Designing a minibinder against the VapC45 PIN like domain-containing protein

Target sequence: MRFFFDRNMSALLARMVDVFDRQHSVLSYYDDGRFTPTTPDVEWIKVLAADDPTWVVVSGDGRILKNKTELSALKEAKLTFFCLSNQWMHMNFQKEQAWKFIKVWPDVVENAKGTTPRIYEISGGAGLKIERKHI

Starting binder sequence: QSVKEAFKLFLKFYNRASKNNPKARKRFREMVSVLREVFDDDDFGEDFFGDDDFDFDFDDDDFDLEAFANLDNPSDMAKAFEAVYRRLQ

Predicted structure:
Amino acid sequence: MRFFFDRNMSALLARMVDVFDRQHSVLSYYDDGRFTPTTPDVEWIKVLAADDPTWVVVSGDGRILKNKTELSALKEAKLTFFCLSNQWMHMNFQKEQAWKFIKVWPDVVENAKGTTPRIYEISGGAGLKIERKHI
Amino acid sequence: QSVKEAFKLFLKFYNRASKNNPKARKRFREMVSVLREVFDDDDFGEDFFGDDDFDFDFDDDDFDLEAFANLDNPSDMAKAFEAVYRRLQ
Repeated sequence: MRFFFDRNMSALLARMVDVFDRQHSVLSYYDDGRFTPTTPDVEWIKVLAADDPTWVVVSGDGRILKNKTELSALKEAKLTFFCLSNQWMHMNFQKEQAWKFIKVWPDVVENAKGTTPRIYEISGGAGLKIERKHI
Repeated sequence: QSVKEAFKLFLKFYNRASKNNPKARKRFREMVSVLREVFDDDDFGEDFFGDDDFDFDFDDDDFDLEAFANLDNPSDMAKAFEAVYRRLQ
């Protein structure tokens, strides 16, 4: 599988996961080369929809899910999507976030294996649970 | 103990376990490189390149170093790191 970390995810975190997971690849928005800091979310979602093999998207927050036009584009693209809960943004990167993301990453991979596109939230709570969103 | 020290110890075990595997040696260098950026520490990992065995006072009796050489799947990698992290507590 290959994963796309949107612009709200640290490019450094994407590189770290890409090095640490030899069975999968991770590409940061900032390393793709097709996008600018201001590319609308609908636009890069459409670009990913046309790529082969398909992508699994990881987003630093849930704002795409709250915008009707962006959510519709995501569903039409048939992309599995994970977002981080707000708890993640309160974590210090070096002391907490980086290693907790490595800890939860096997579960992200496991949930991404389905053939049906799904939407998930990765909780930053003590259990680091992944919950499917029914929207 | 700090998360930085756990990554250093993890890499010391990986460095030892991977000595004779060229693909693992390349991965080791990539891990050191990215963790230098994560911790904003240009000297991170300098000990590994100039030192044979530096202070493995943490008990190796129950550690399977061969498991560290073959961390291809994300679950085995996460388990190996967590085992190191727990030993530092």

All structures and binding effects described here are predicted by computation, and none is measured.

1. What does F7L/E30N do to the starting binder? Result: The variant scores far below the start, which remains the running best. Originally, Phe7 in binder helix 1 rests against the target's Met16, Phe20 and Trp99, while Glu30 in helix 2 meets target Val19. Leucine may be too small to span that hydrophobic patch, but the variant has no reliably modelled position, and either mutation could be responsible.

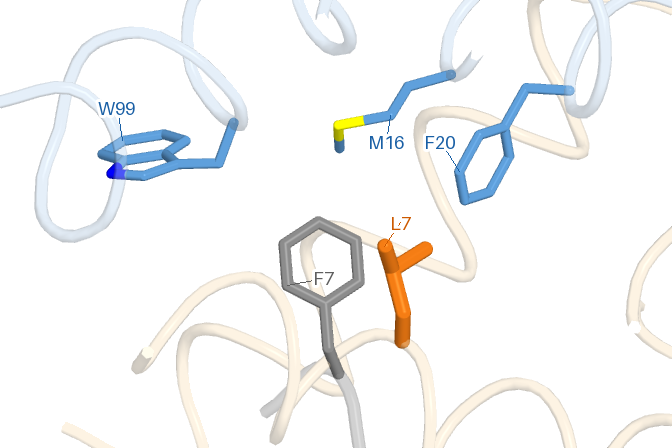
F7L beside target Met16, Phe20 and Trp99, with the old side chain gray, the new one orange and target residues blue. Dashes in these pictures mark polar contacts in a single prediction; the description keeps to bonds found in a majority of the models.

2. How does E30L/V38F fare? Result: It is predicted to destabilize the complex greatly. Binder Val38 normally sits against target Leu12 and Phe93 and makes a backbone hydrogen bond to Gln94. A phenyl ring could crowd that site, although no dependable binding arrangement emerges to confirm this.

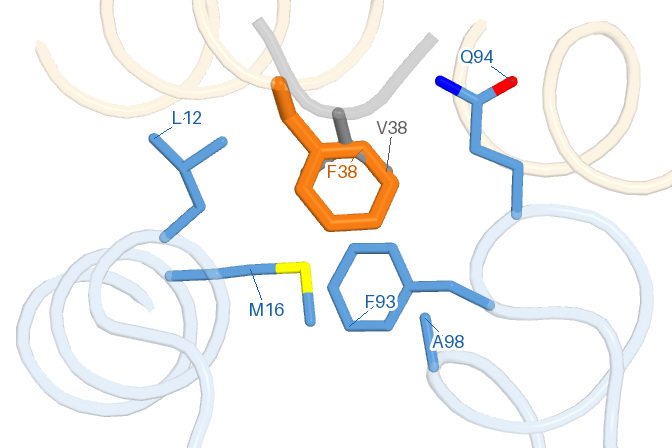
V38F among target Leu12, Met16, Phe93 and Gln94.

3. What follows from S33T/L35A/P74F/F81Y? Result: The design scores far below the running best, and its placement is uncertain. Three of the replaced binder residues touch the target: Leu35 at Phe20, Pro74 at Asp21 and Pro106, and Phe81 at Trp99. Reshaping these largely nonpolar contacts together may spoil the fit.

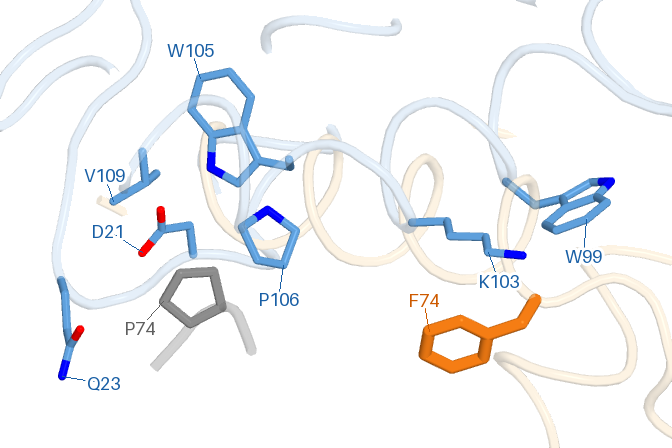
P74F, laid onto the earlier design's pose, near target Asp21, Trp105 and Pro106.

4. Does P74A/M77F/V84F help or hurt? Result: It scores below the running best. Binder Ala74 keeps proline's partners and adds target Trp105, while binder Phe77 reaches target Ile102 as well as Phe20. Position 84 stays off the interface. The added contacts do not explain the decline, which might instead reflect strain within binder helix 4.

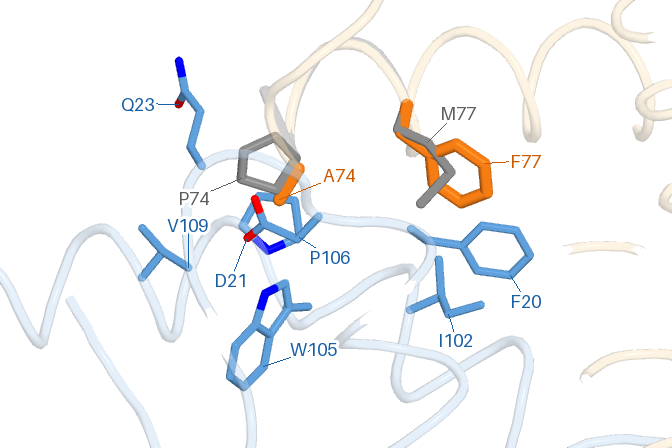
P74A and M77F with target Phe20, Asp21, Ile102, Trp105 and Pro106.

5. What is the effect of M31F/S75G/M77V? Result: Strong destabilization is predicted, with no trustworthy model of the complex. The binder's Met31 and Met77 both lie against target Phe20, and Met31 also meets Val19. Stiffer replacements may follow this surface less well than flexible methionine, and glycine could loosen helix 4.

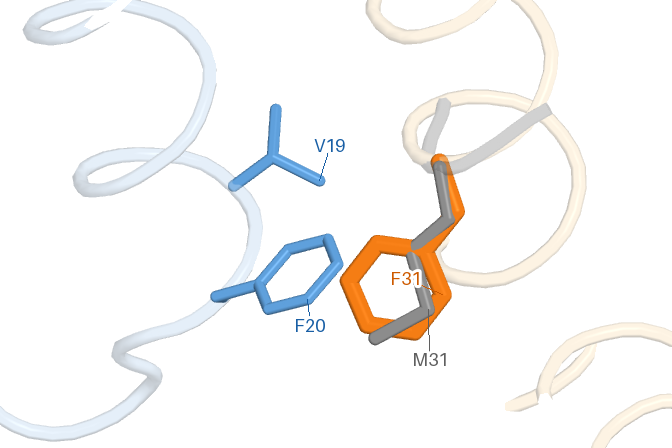
M31F next to target Val19 and Phe20.

6. Where does V34I/V38A/S75N land? Result: It scores far below the running best and cannot be placed reliably. Isoleucine adds bulk where binder Val34 meets target Arg15 and Met16, and alanine removes carbon from the contact with target Leu12 and Phe93. Helix 2 may need closely matched side chain sizes, though S75N could also contribute.

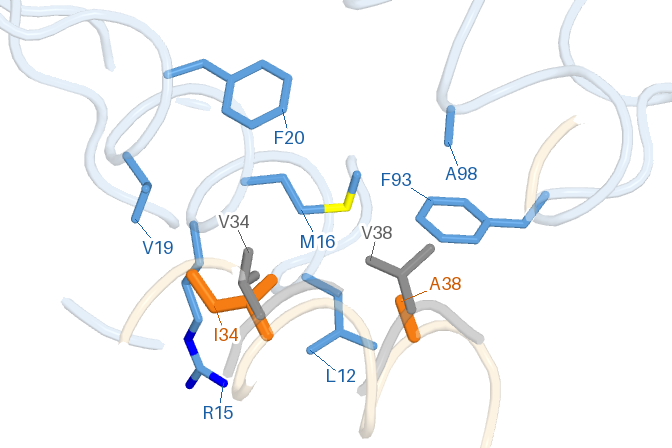
V34I and V38A facing target Leu12, Arg15, Met16 and Phe93.

7. How does the complex respond to V3L/M31F/V34T/F39I? Result: These mutations are predicted to destabilize it severely, so the start is still the running best. There, binder Val3 contacts target Lys95 and Trp99, and binder Phe39 contacts target Gln94. Four hydrophobic interface residues change shape or polarity at once, and without a credible bound structure their effects cannot be separated.

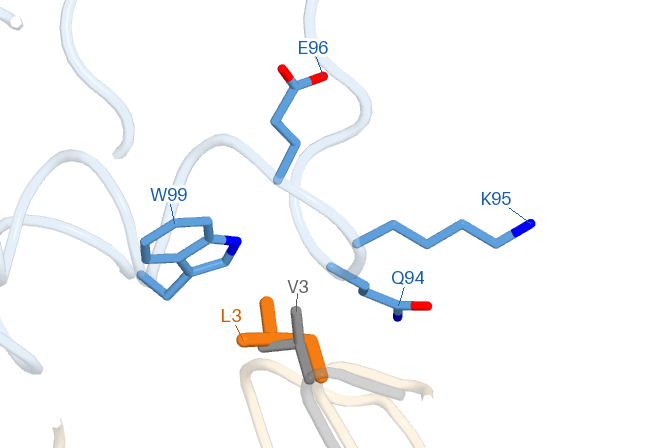
V3L, overlaid on the earlier design's pose, near target Lys95 and Trp99.

8. What comes of Q1N/E37D? Result: The pair scores above the start and becomes the running best. Binder residue 1 makes no lasting target contact, and the shorter Asp37 still touches target Leu12. Elsewhere, binder Phe39 gains a backbone hydrogen bond to target Gln94, and binder Tyr85 meets target Trp99, while binder Phe7 and Val38 lose target Met16 and Leu12, respectively. The benefit may come from a small resettling of the interface.

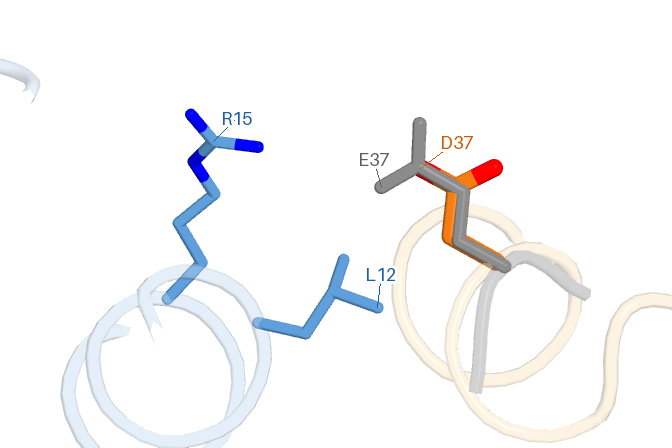
E37D beside target Leu12 and Arg15.

9. How does S75Y/A78M/Y85L compare with this design? Result: It scores far lower. Binder Tyr75 adds hydrogen bonds to target Glu110 and the Pro106 backbone, and binder Met78 extends to target Ile102 and Lys103. However, binder Leu85 only grazes target Trp99, and salt bridges vanish from binder Asp72 to target Arg22 and from binder Glu82 to target Lys103. Added bulk may unseat helix 4 despite the new contacts.

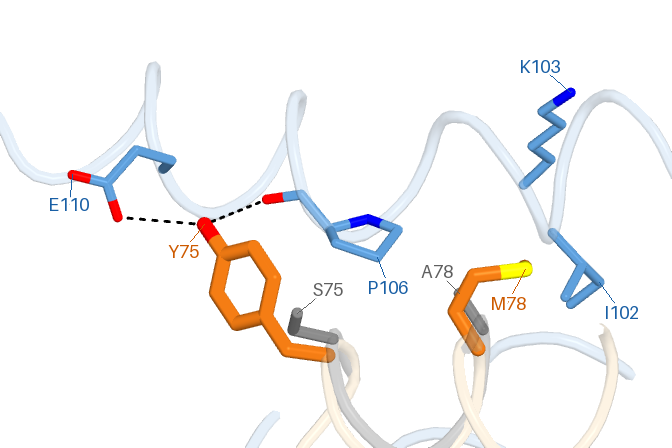
A78M and S75Y with target Ile102, Lys103, Pro106 and Glu110.

10. What happens with V38L/E82Q? Result: The model predicts a large destabilization. Binder Leu38 retains valine's contacts with target Phe93 and Gln94. Binder Gln82 gives up the salt bridge to target Lys103, lying against that residue and Trp99 instead. Crowding at 38 or a poorly compensated loss of charge at 82 could account for the drop.

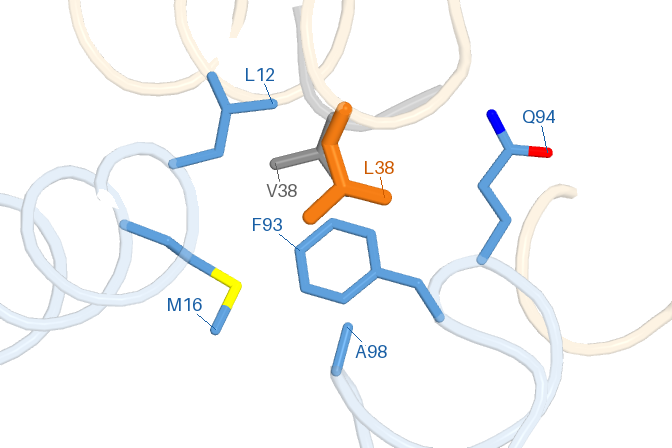
V38L near target Leu12, Phe93 and Gln94.

11. What does F7L/R27K/F39I/E82K bring? Result: It scores far below the running best, leaving the binding arrangement unresolved. The binder loses two aromatic rings from the interface, along with Arg27, which hydrogen bonds to the backbone of target Val19 and Phe20. Binder Lys82 might also repel target Lys103. Any of these could matter.

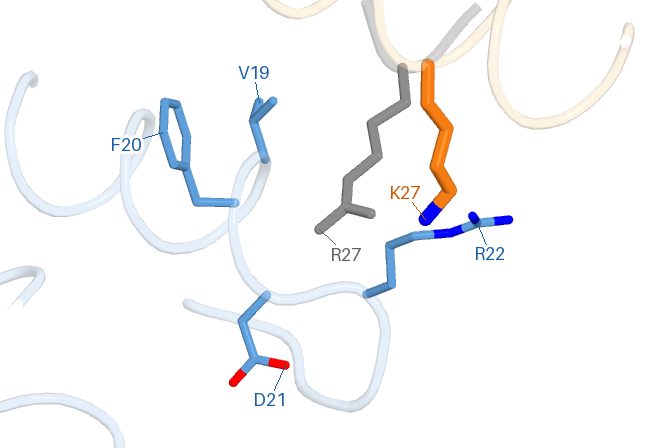
R27K, placed on the earlier design's pose, with target Val19, Phe20 and Arg22.

12. Which way does S75K/K79D/E82M move the prediction? Result: It is predicted to stabilize the complex, and all three mutations carry forward. Binder Met82 trades the salt bridge for packing against target Trp99 and Lys103. Binder Lys75 stays on target Pro106, position 79 remains out of contact, and binder Ala78 gains target Ile102. The salt bridge is thus dispensable here. Methionine may suit the indole ring and lysine's carbon chain better than polar glutamine does, though neither is tested alone.

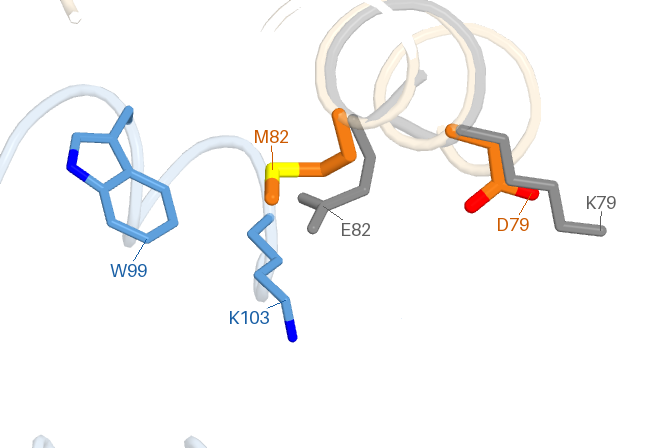
E82M and K79D shown with target Trp99 and Lys103.

13. How does R27Q/D61G/N73T/A78S perform? Result: It scores above the running best and replaces it. Binder Gln27 hydrogen bonds to the backbone of target Val19 and Phe20 without putting a positive charge beside Arg22. Binder Ser78 adds hydrogen bonds to the backbone of target Ile102 and Lys103. In the binder's loop, Thr73 settles against target Gln23 and Asp72 gains a backbone hydrogen bond to it, while Gly61 stays clear. Reduced repulsion and new polar contacts plausibly share the credit.

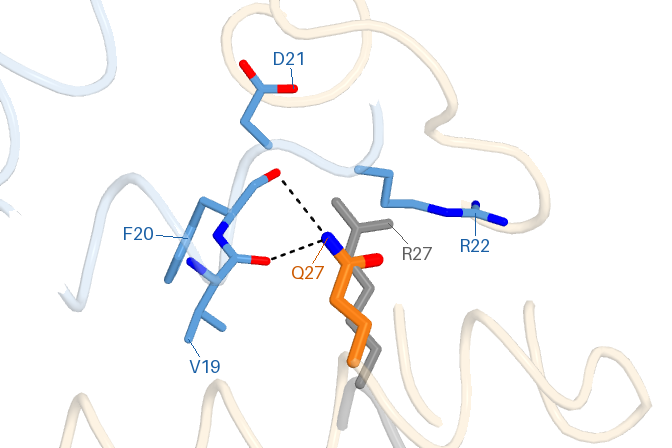
R27Q beside target Val19, Phe20, Asp21 and Arg22.

14. What is the outcome of K23V/L35I/F39H? Result: The set is predicted to destabilize the complex. Binder Val23, like lysine, only brushes target Arg22. Binder Ile35 keeps target Met16 and Phe20, and His39 keeps target Gln94. Yet binder Gln27 and Asp72 lose their hydrogen bonds to target Phe20 and Gln23, respectively, suggesting that altered packing disturbs contacts farther away.

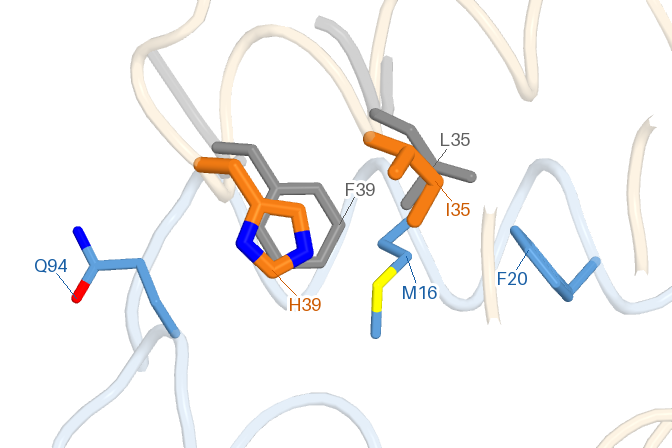
L35I and F39H with target Met16, Phe20 and Gln94.

15. Where does S33E/F48V/F58V stand? Result: It scores about level with the running best, which is retained. None of these binder positions holds a steady target contact before or after, which probably explains the indifference, even though binder Leu35 slips off target Met16.

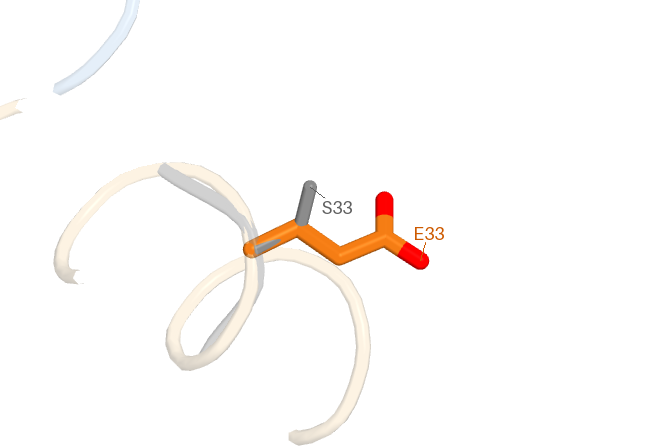
S33E, with no target residue near enough to draw.

16. What does F7L/E30D/P74F/R86G do? Result: It scores far below the running best. Binder Phe74 spreads across target Phe20, Asp21, Ile102, Trp105 and Pro106, and Asp30 keeps target Val19, while Gly86 gives up a faint contact with target Lys103. Binder Leu7, however, loses target Met16 and Trp99 and scarcely reaches Phe20. Hydrogen bonds to target Gln23 and Lys103 also disappear. Every variant containing F7L fares poorly, which suggests the ring matters, although this mutation is never isolated.

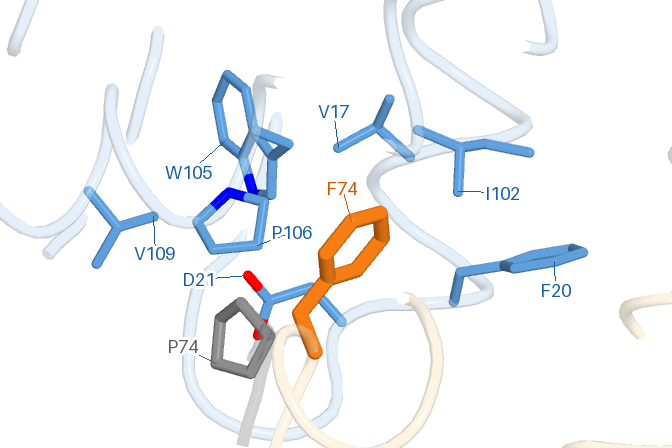
P74F among target Phe20, Asp21, Ile102, Trp105 and Pro106.

The best design overall comes from trial 13. It carries Q1N/R27Q/E37D/D61G/N73T/S75K/A78S/K79D/E82M and scores far above the start, with a confidently modelled interface.

Final binder sequence: NSVKEAFKLFLKFYNRASKNNPKARKQFREMVSVLRDVFDDDDFGEDFFGDDDFDFDFDDGDFDLEAFANLDTPKDMSDAFMAVYRRLQ

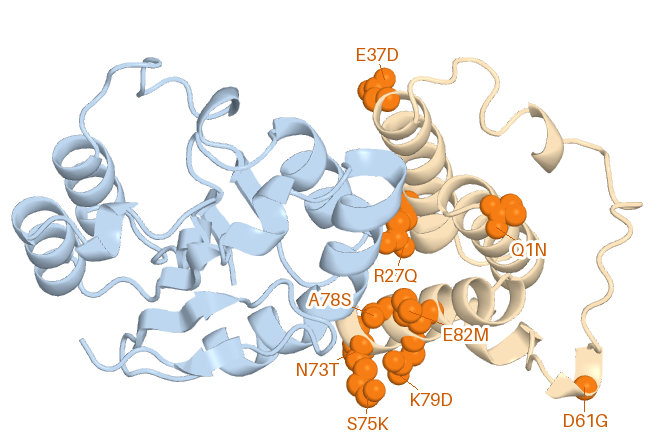
The whole final complex, with the target pale blue, the binder pale orange and side chains that differ from the start as orange spheres.

The predictions favor a binder that covers the target's hydrophobic surface around Met16, Val19, Phe20 and Trp99. On the binder, that means aromatic rings at 7, 81 and 85, flexible methionines at 31, 77 and 82, leucine at 35 and compact valines at 3 and 34. Binder Val38 and Phe39 extend this face to target Phe93 and Gln94.

Around the rim, they favor a neutral hydrogen bond donor at binder position 27 near target Arg22, a short aspartate at 37 and a small hydroxyl at 78 that reaches the target backbone. Binder Asp72 and Thr73 hold the loop against target Arg22 and Gln23.

The changes to avoid appear to be shrinking binder Phe7, resizing Val38, and placing bulky groups at 74 or 78, even when they add contacts. Because every trial combines mutations, these preferences for individual positions remain inferences.